# An antibody Fv against dihydroneopterin aldolase

The starting design is an antibody Fv set against dihydroneopterin aldolase from Methanopyrus kandleri. Its heavy chain (HC) lies across the target's strands and C-terminal tail, while its light chain (LC) meets a helix and the following loop. All structures and binding effects here are computed, not measured.

Target: MKYFKRLSDRERAIFEAGITLGAIYHQFCGTPVSPGTAEEVAKCIERAALLQPCVIDARVEVDVSSEDTDNYGGYTEVSGRNLRVTIVTRCGEWEAVGKLEFIEELNYPLMWVEEIRRVEQ

Starting design: VH: EVQLVQSGAEVKKPGESLKISCKGSGYEFTFYHMGWVRQMPGKGLEWMGYINPYLGWARYSEKFKVQVTISADKSISTAYLQWSSLKASDTAMYYCARDYRSYEDRKGFDVWGQGTLVTVSS VL: DIVMTQTPLSLSVTPGQPASISCRSSQSVVNPYGEIFLHWYLQKPGQSPQLLIYEGSNRFSGVPDRFSGSGSGTDFTLKISRVEAEDVGVYYCMQTLMGQYTFGQGTKVEIK

Predicted starting complex, target first:
């Protein structure tokens, strides 16, 4: 806690959502995946996220299309194009919803904080 | 003042469907996960799964993931546990319990419903 | 799947005497940051379970100070310094690591 004294709970929730999305992207992109294994890989990523500070929920999807697997005997890799992540963090009274998703208009796997709300106790 | 009130006891036959409910009051429903726990007659507690009622996401125990559906209607602060086809082995007490998590607080299930007894017999 | 093993499964105690219940997990229920995902519950006869201890050692609101929890890693202990008649019931440990929860088998505590 000493290292986060300069952050409000709201700022900490946002920070932890962002760093978790970045870690997932850089740790799991390149992982071999097929239509038959995509769900298990996604669950593994969710479990890893739930070990991170402030993370209270995670949903991961790995969308493997037939086009991605046509040349490789039915498998491809986790990538920015097929990975969709939603992370929920909560620090104190503050919750953040962070997302990672490929945005076609940007041609880019964007990470952002979609929602911030104050928890009622 | 925080309460979880479950629907009443059920007597059913094998093959019938069933949906039982758990209504939360005295707190903001969407800030807590809602878990479901089974207790077979004379046995211990078994975690079945939970739901994030804000986002509608359910997470299941491997044992129960194909046997039940967990859902919620946040507009009426109610979570549900549902079977499409009951078996005699589903005879048990079923509890809902809310689950609060934050960096500072991970209490597990801090408030429990009164339980719903489900009896499945011919 | 993390298996939780409680010992003993049954315990008969003279009123006013101490009791100790062990809970062992098949793998650590402490995350890399030192946070403990282990909780203790009591189910009194005919009642719903109630939270006693959360995160290994923290007493929940309203729980008497004769209840204490300790341990880390894979080995946890619940102690009752002086058992009272109202303490009768079945005690459970539960782990909540990585969104997959597991209860121990339960320990039935009775008064002699």
């Amino acid at each position: 806690m000493k290292y986060f004294k300069r952050l409000s709970d709201r700022e900490r929730a946002i920070f932890e959502a962002g760093i978790t999305l970045g870690a997932i992207y850089h740790q799991f992109c390149g992982t071999p995946v097929s239509p038959g294994t995509a769900e298990e890989v996604a669950k593994c990523i969710e479990r890893a996220a739930l070990l991170q500070p402030c993370v209270i929920d995670a949903r991961v999807e790995v969308d493997v299309s037939s086009e991605d697997t046509d040349n490789y005997g039915g498998y491809t890799e986790v990538s920015g194009r097929n990975l969709r992540v939603t992370i929920v963090t909560r620090c104190g009274e503050w919750e953040a919803v962070g997302k990672l998703e490929f945005i076609e208009e940007l041609n880019y796997p964007l990470m952002w904080v979609e929602e911030i709300r104050r928890v009622e106790q | 003042e925080v309460q979880l009130v479950q629907s009443g006891a059920e007597v059913k036959k094998p093959g019938e469907s069933l949906k039982i409910s758990c209504k939360g009051s005295g707190y903001e429903f969407t800030f807590y996960h809602m878990g479901w726990v089974r207790q077979m007659p004379g046995k211990g507690l078994e975690w079945m799964g939970y739901i994030n009622p804000y986002l509608g996401w359910a997470r299941y125990s491997e044992k129960f993931k194909v046997q039940v559906t967990i859902s919620a209607d946040k507009s009426i602060s109610t979570a549900y546990l549902q079977w499409s086809s009951l078996k005699a082995s589903d005879t048990a007490m079923y509890y809902c319990a809310r689950d609060y998590r934050s960096y500072e607080d991970r209490k597990g299930f801090d408030v429990w419903g009164q339980g719903t007894l489900v009896t499945v017999s011919s | 799947d993390i298996v939780m093993t409680q010992t003993p499964l049954s315990l008969s105690v003279t009123p006013g005497q101490p009791a100790s219940i062990s809970c062992r997990s098949s793998q650590s229920v402490v995350n890399p940051y030192g946070e403990i995902f282990l909780h203790w519950y009591l189910q009194k006869p005919g009642q719903s379970p109630q939270l006693l201890i959360y995160e290994g050692s923290n007493r929940f609101s309203g729980v008497p100070d004769r209840f204490s929890g300790s341990g880390s890693g894979t080995d946890f202990t619940l102690k009752i310094s002086r058992v009272e008649a109202e303490d009768v019931g079945v005690y459970y440990c539960m782990q909540t690591l990585m969104g997959q929860y597991t209860f121990g088998q339960g320990t039935k505590v009775e008064i002699k």

Numbering is sequential along each chain; binder residues carry HC or LC, and unprefixed residues are the target's. HC H33, HC N52 and HC R59 gather around D57, HC T30 and HC Y54 contact R117, and HC Y103 pairs backbone to backbone with R90.

## The strands at D57 and R90

The first variant carries HC H33->K. Predicted binding improves, making this the running best. The histidine hydrogen-bonds to D57; the lysine still lies against D57 but bonds to the I56 backbone, and HC Y50 now bonds to D57. The benefit may come from engaging both neighbours at once.

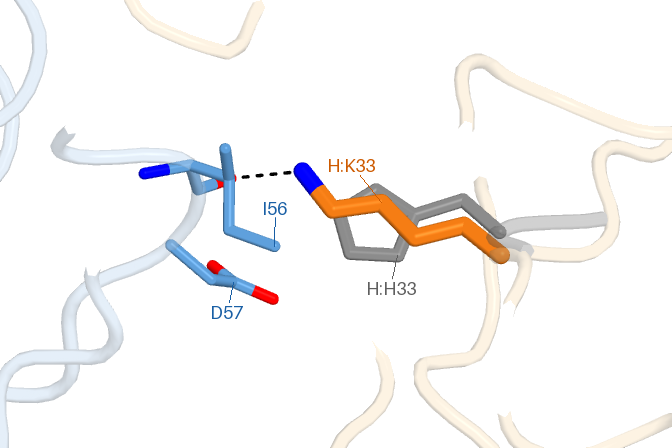
HC H33->K beside I56 and D57, with the old side chain gray, the new one orange and target residues blue. Each close-up shows one of several predicted models, with close polar atoms joined by dashes; some don't hold up in repeat predictions, and the text doesn't count them.

Assuming the binder acquires HC F31->D and HC R101->G, the complex is predicted to be less stable. The aspartate trades ring packing on R117 for a salt bridge but sits near the like charge of E120. The glycine keeps the backbone bond to R90 and gives up contact with Q121. Either mutation could be responsible.

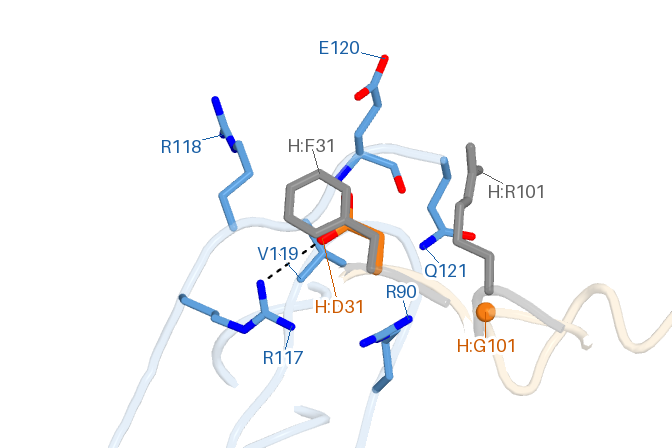
HC F31->D and HC R101->G with R90 and the stretch from R117 to Q121.

Given HC S102->G, we would expect diminished binding. The serine rests against R90, whereas glycine only grazes Q121, and HC Y103 shifts away from P53 and C54. Glycine's flexibility may unsettle this loop, CDR-H3.

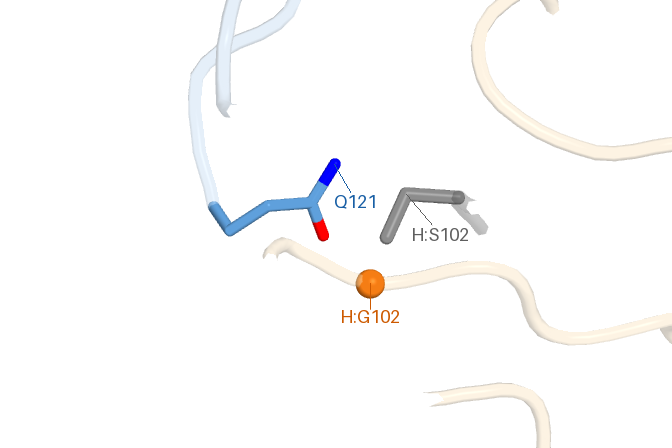
HC S102->G near Q121, with the old binder laid onto the new pose.

## R117 and the C-terminal tail

If you make HC T30->D and HC R98->Y, predicted binding goes down. The aspartate turns threonine's side-chain hydrogen bond to R117 into a salt bridge, and HC position 98 has no steady target contact with either residue. The contacts offer no clear explanation.

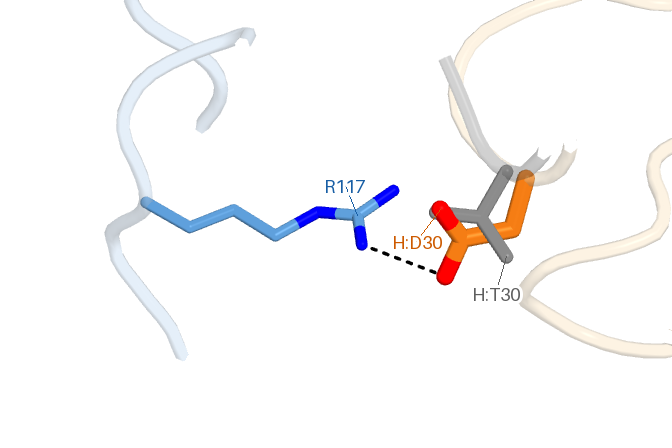
HC T30->D beside R117.

The binder is changed by HC T30->E alone, and a large predicted impairment follows. Threonine holds R117 through both backbone and side chain; with glutamate, the complex has no reliable pose to inspect. Perhaps the longer side chain does not fit, despite its complementary charge.

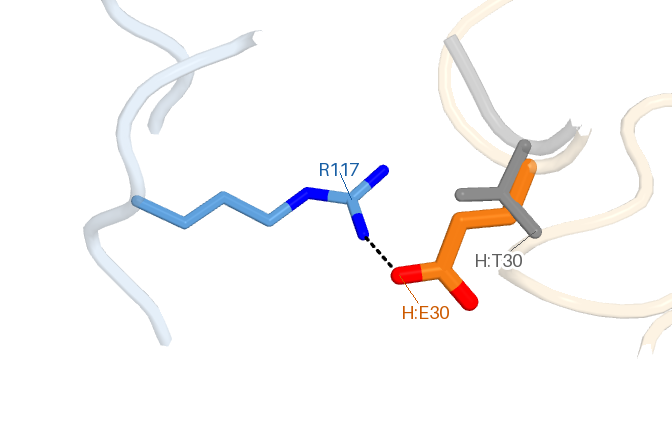
HC T30->E with R117.

With HC F31->D, HC R101->Y and HC S102->W, the modelled complex is probably less stable. The tryptophan extends serine's R90 contact to G92 and Q121, and the tyrosine lies against I56 without arginine's backbone bond to R90. The aspartate again approaches E120, which might offset the added packing.

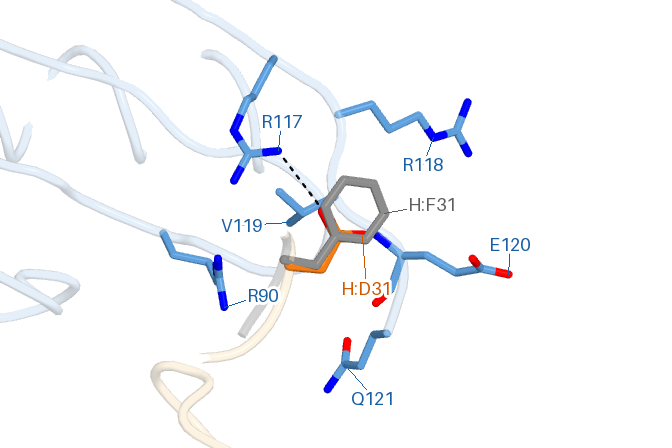
HC F31->D among R90 and residues R117 to Q121.

Given HC T30->Y, HC A58->S and HC S102->I, expected binding is greatly diminished. The original residues touch R117, R59 (faintly) and R90 respectively, but the variant cannot be placed with confidence. Bulk at HC position 30 is a suspect, in view of the glutamate result, though it is not isolated here.

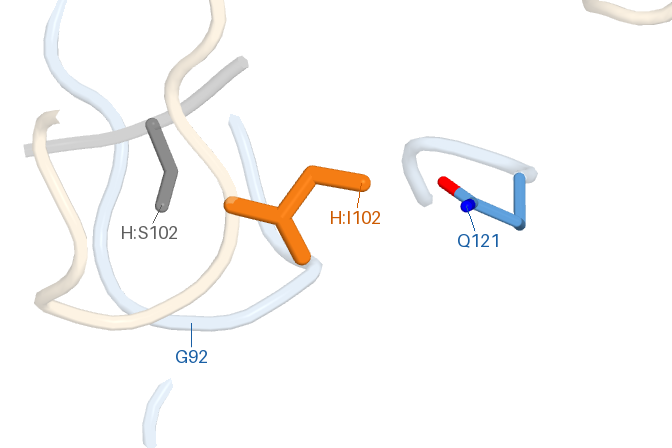
HC S102->I near G92 and Q121, with the old binder superposed on the new pose.

## The G92 loop and the neighbouring strands

If you make HC E104->L, computed binding drops. The glutamate lies against C91 and hydrogen-bonds to the G92 backbone; leucine cannot make that side-chain bond and merely brushes M1. Other CDR-H3 residues pick up bonds to G92, apparently without compensating.

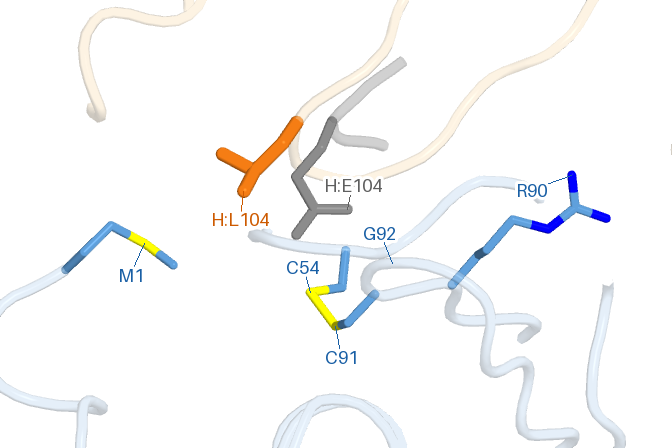
HC E104->L with M1, C54, R90, C91 and G92.

The next mutation is HC Y54->S, and the predicted result is impaired binding. Tyrosine bonds to E115 and packs against both E115 and R117, while serine offers only a hydrogen bond to R117. HC Y50 also loses D57. A ring large enough to cover the charged pair seems useful.

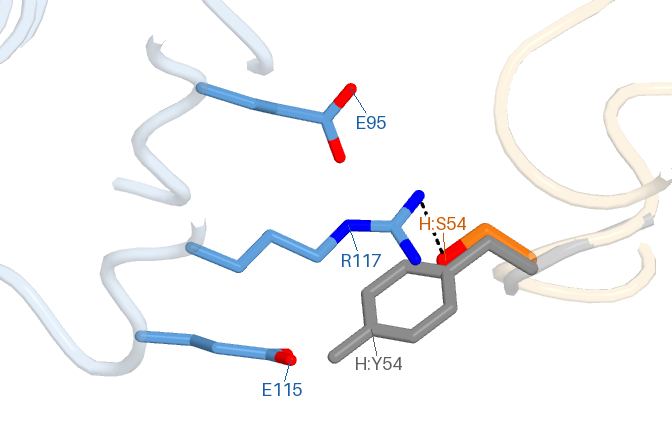
HC Y54->S with E95, E115 and R117.

Assuming HC Y50->R, HC R101->W and LC M98->I, the complex is expected to be less stable. Arginine loses tyrosine's hydrogen bond and packing with D57, despite the attractive charge. The tryptophan packs against I56 in place of Q121, and the isoleucine keeps methionine's contacts with R47 and L51. The individual effects cannot be separated.

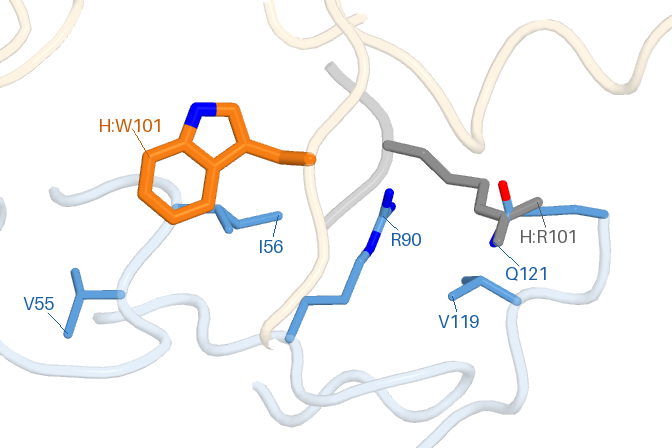
HC R101->W with V55, I56, R90, V119 and Q121.

## The surface under CDR-H1 and CDR-H2

Given HC F31->D alone, predicted binding is diminished relative to the running best, still the HC H33->K variant. Aspartate replaces phenylalanine's packing on R117 with a salt bridge, but both it and HC E28 sit close to E120, and HC T30 loses its side-chain bond to R117. Repulsion plausibly outweighs the new pairing.

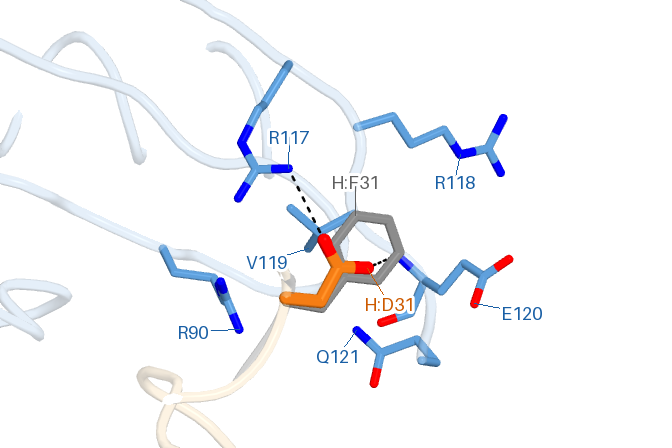
HC F31->D with R90 and the segment from R117 to Q121.

If you make HC K33->F and HC N52->Y, predicted binding goes up, and both mutations join the running best. Where asparagine scarcely reaches D57, the tyrosine hydrogen-bonds to R90, E95 and R117. The phenylalanine packs against I56 and D57, and the I56 backbone bond passes from the lysine to HC R101. The tyrosine's network is an appealing explanation, but the credit belongs to the pair.

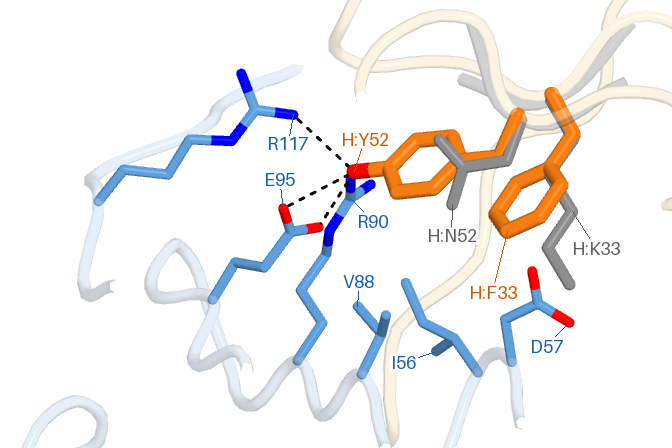
HC N52->Y and HC K33->F with I56, D57, V88, R90, E95 and R117.

That binder is then changed by HC F33->H, HC Y54->H and HC A58->T. A slight predicted enhancement follows, and all three are carried forward. HC H33, the starting residue again, exchanges packing for a hydrogen bond to D57, which HC Y50 also regains. HC H54 keeps tyrosine's contacts and adds a bond to R117, while HC T58 gains a backbone bond to R59. Together they may improve the polar fit.

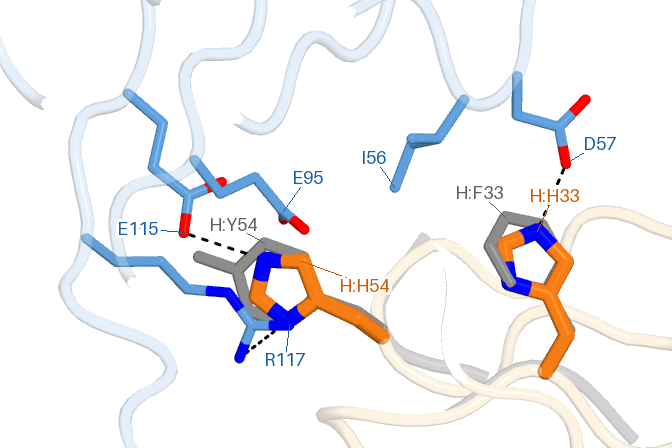
HC Y54->H and HC F33->H with I56, D57, E95, E115 and R117.

Assuming this running best acquires HC F31->D, the modelled complex is slightly more stable, and the mutation is kept. As before, ring packing gives way to a salt bridge with R117 and a bond to the E120 backbone. This time, however, neither the aspartate nor HC E28 crowds the charge of E120. The intervening mutations may let the salt bridge form without that penalty.

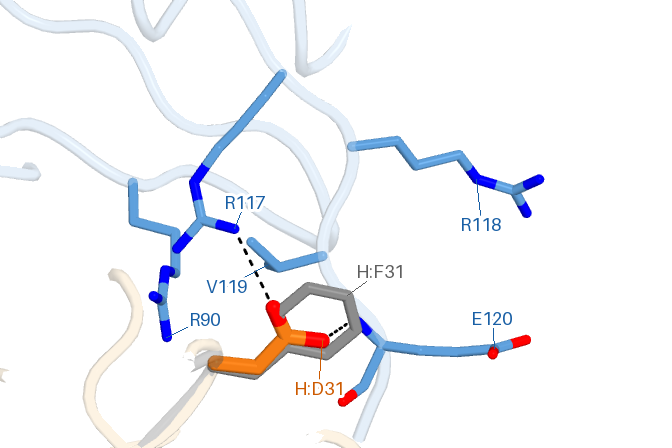
HC F31->D with R90 and residues R117 to E120.

## The interface as a whole

This last variant is the best overall and is predicted to bind far better than the start. It differs by HC F31->D, HC N52->Y, HC Y54->H and HC A58->T.

Final design: VH: EVQLVQSGAEVKKPGESLKISCKGSGYEFTDYHMGWVRQMPGKGLEWMGYIYPHLGWTRYSEKFKVQVTISADKSISTAYLQWSSLKASDTAMYYCARDYRSYEDRKGFDVWGQGTLVTVSS VL: DIVMTQTPLSLSVTPGQPASISCRSSQSVVNPYGEIFLHWYLQKPGQSPQLLIYEGSNRFSGVPDRFSGSGSGTDFTLKISRVEAEDVGVYYCMQTLMGQYTFGQGTKVEIK

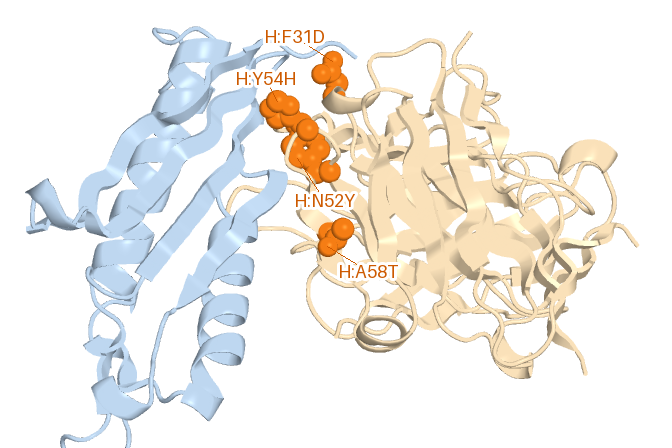
The whole final complex, target pale blue and binder pale orange, with side chains that differ from the start as orange spheres.

The predictions favor polar rings over this target's charged strands: tyrosine at HC 52 among R90, E95 and R117, and histidine or tyrosine at HC 54 against E115. D57 is met by hydrogen bonds from HC H33 and HC Y50 and salt bridges from HC R59 and HC R101, although HC 33 accommodates several side chains. Compact threonine is favored at HC 30, as are serine at HC 102 and glutamate at HC 104. HC W57, HC Y103, LC Y33, LC L97 and LC M98 supply the surrounding packing, though none is tested alone.

The predictions argue against long side chains at HC 30, glycine at HC 102, leucine at HC 104 and loss of the ring at HC 54. They also caution against adding a charge simply because its opposite lies nearby: aspartate at HC 31 is favored only slightly, and only in the setting where it reaches R117 while staying clear of the charge on E120.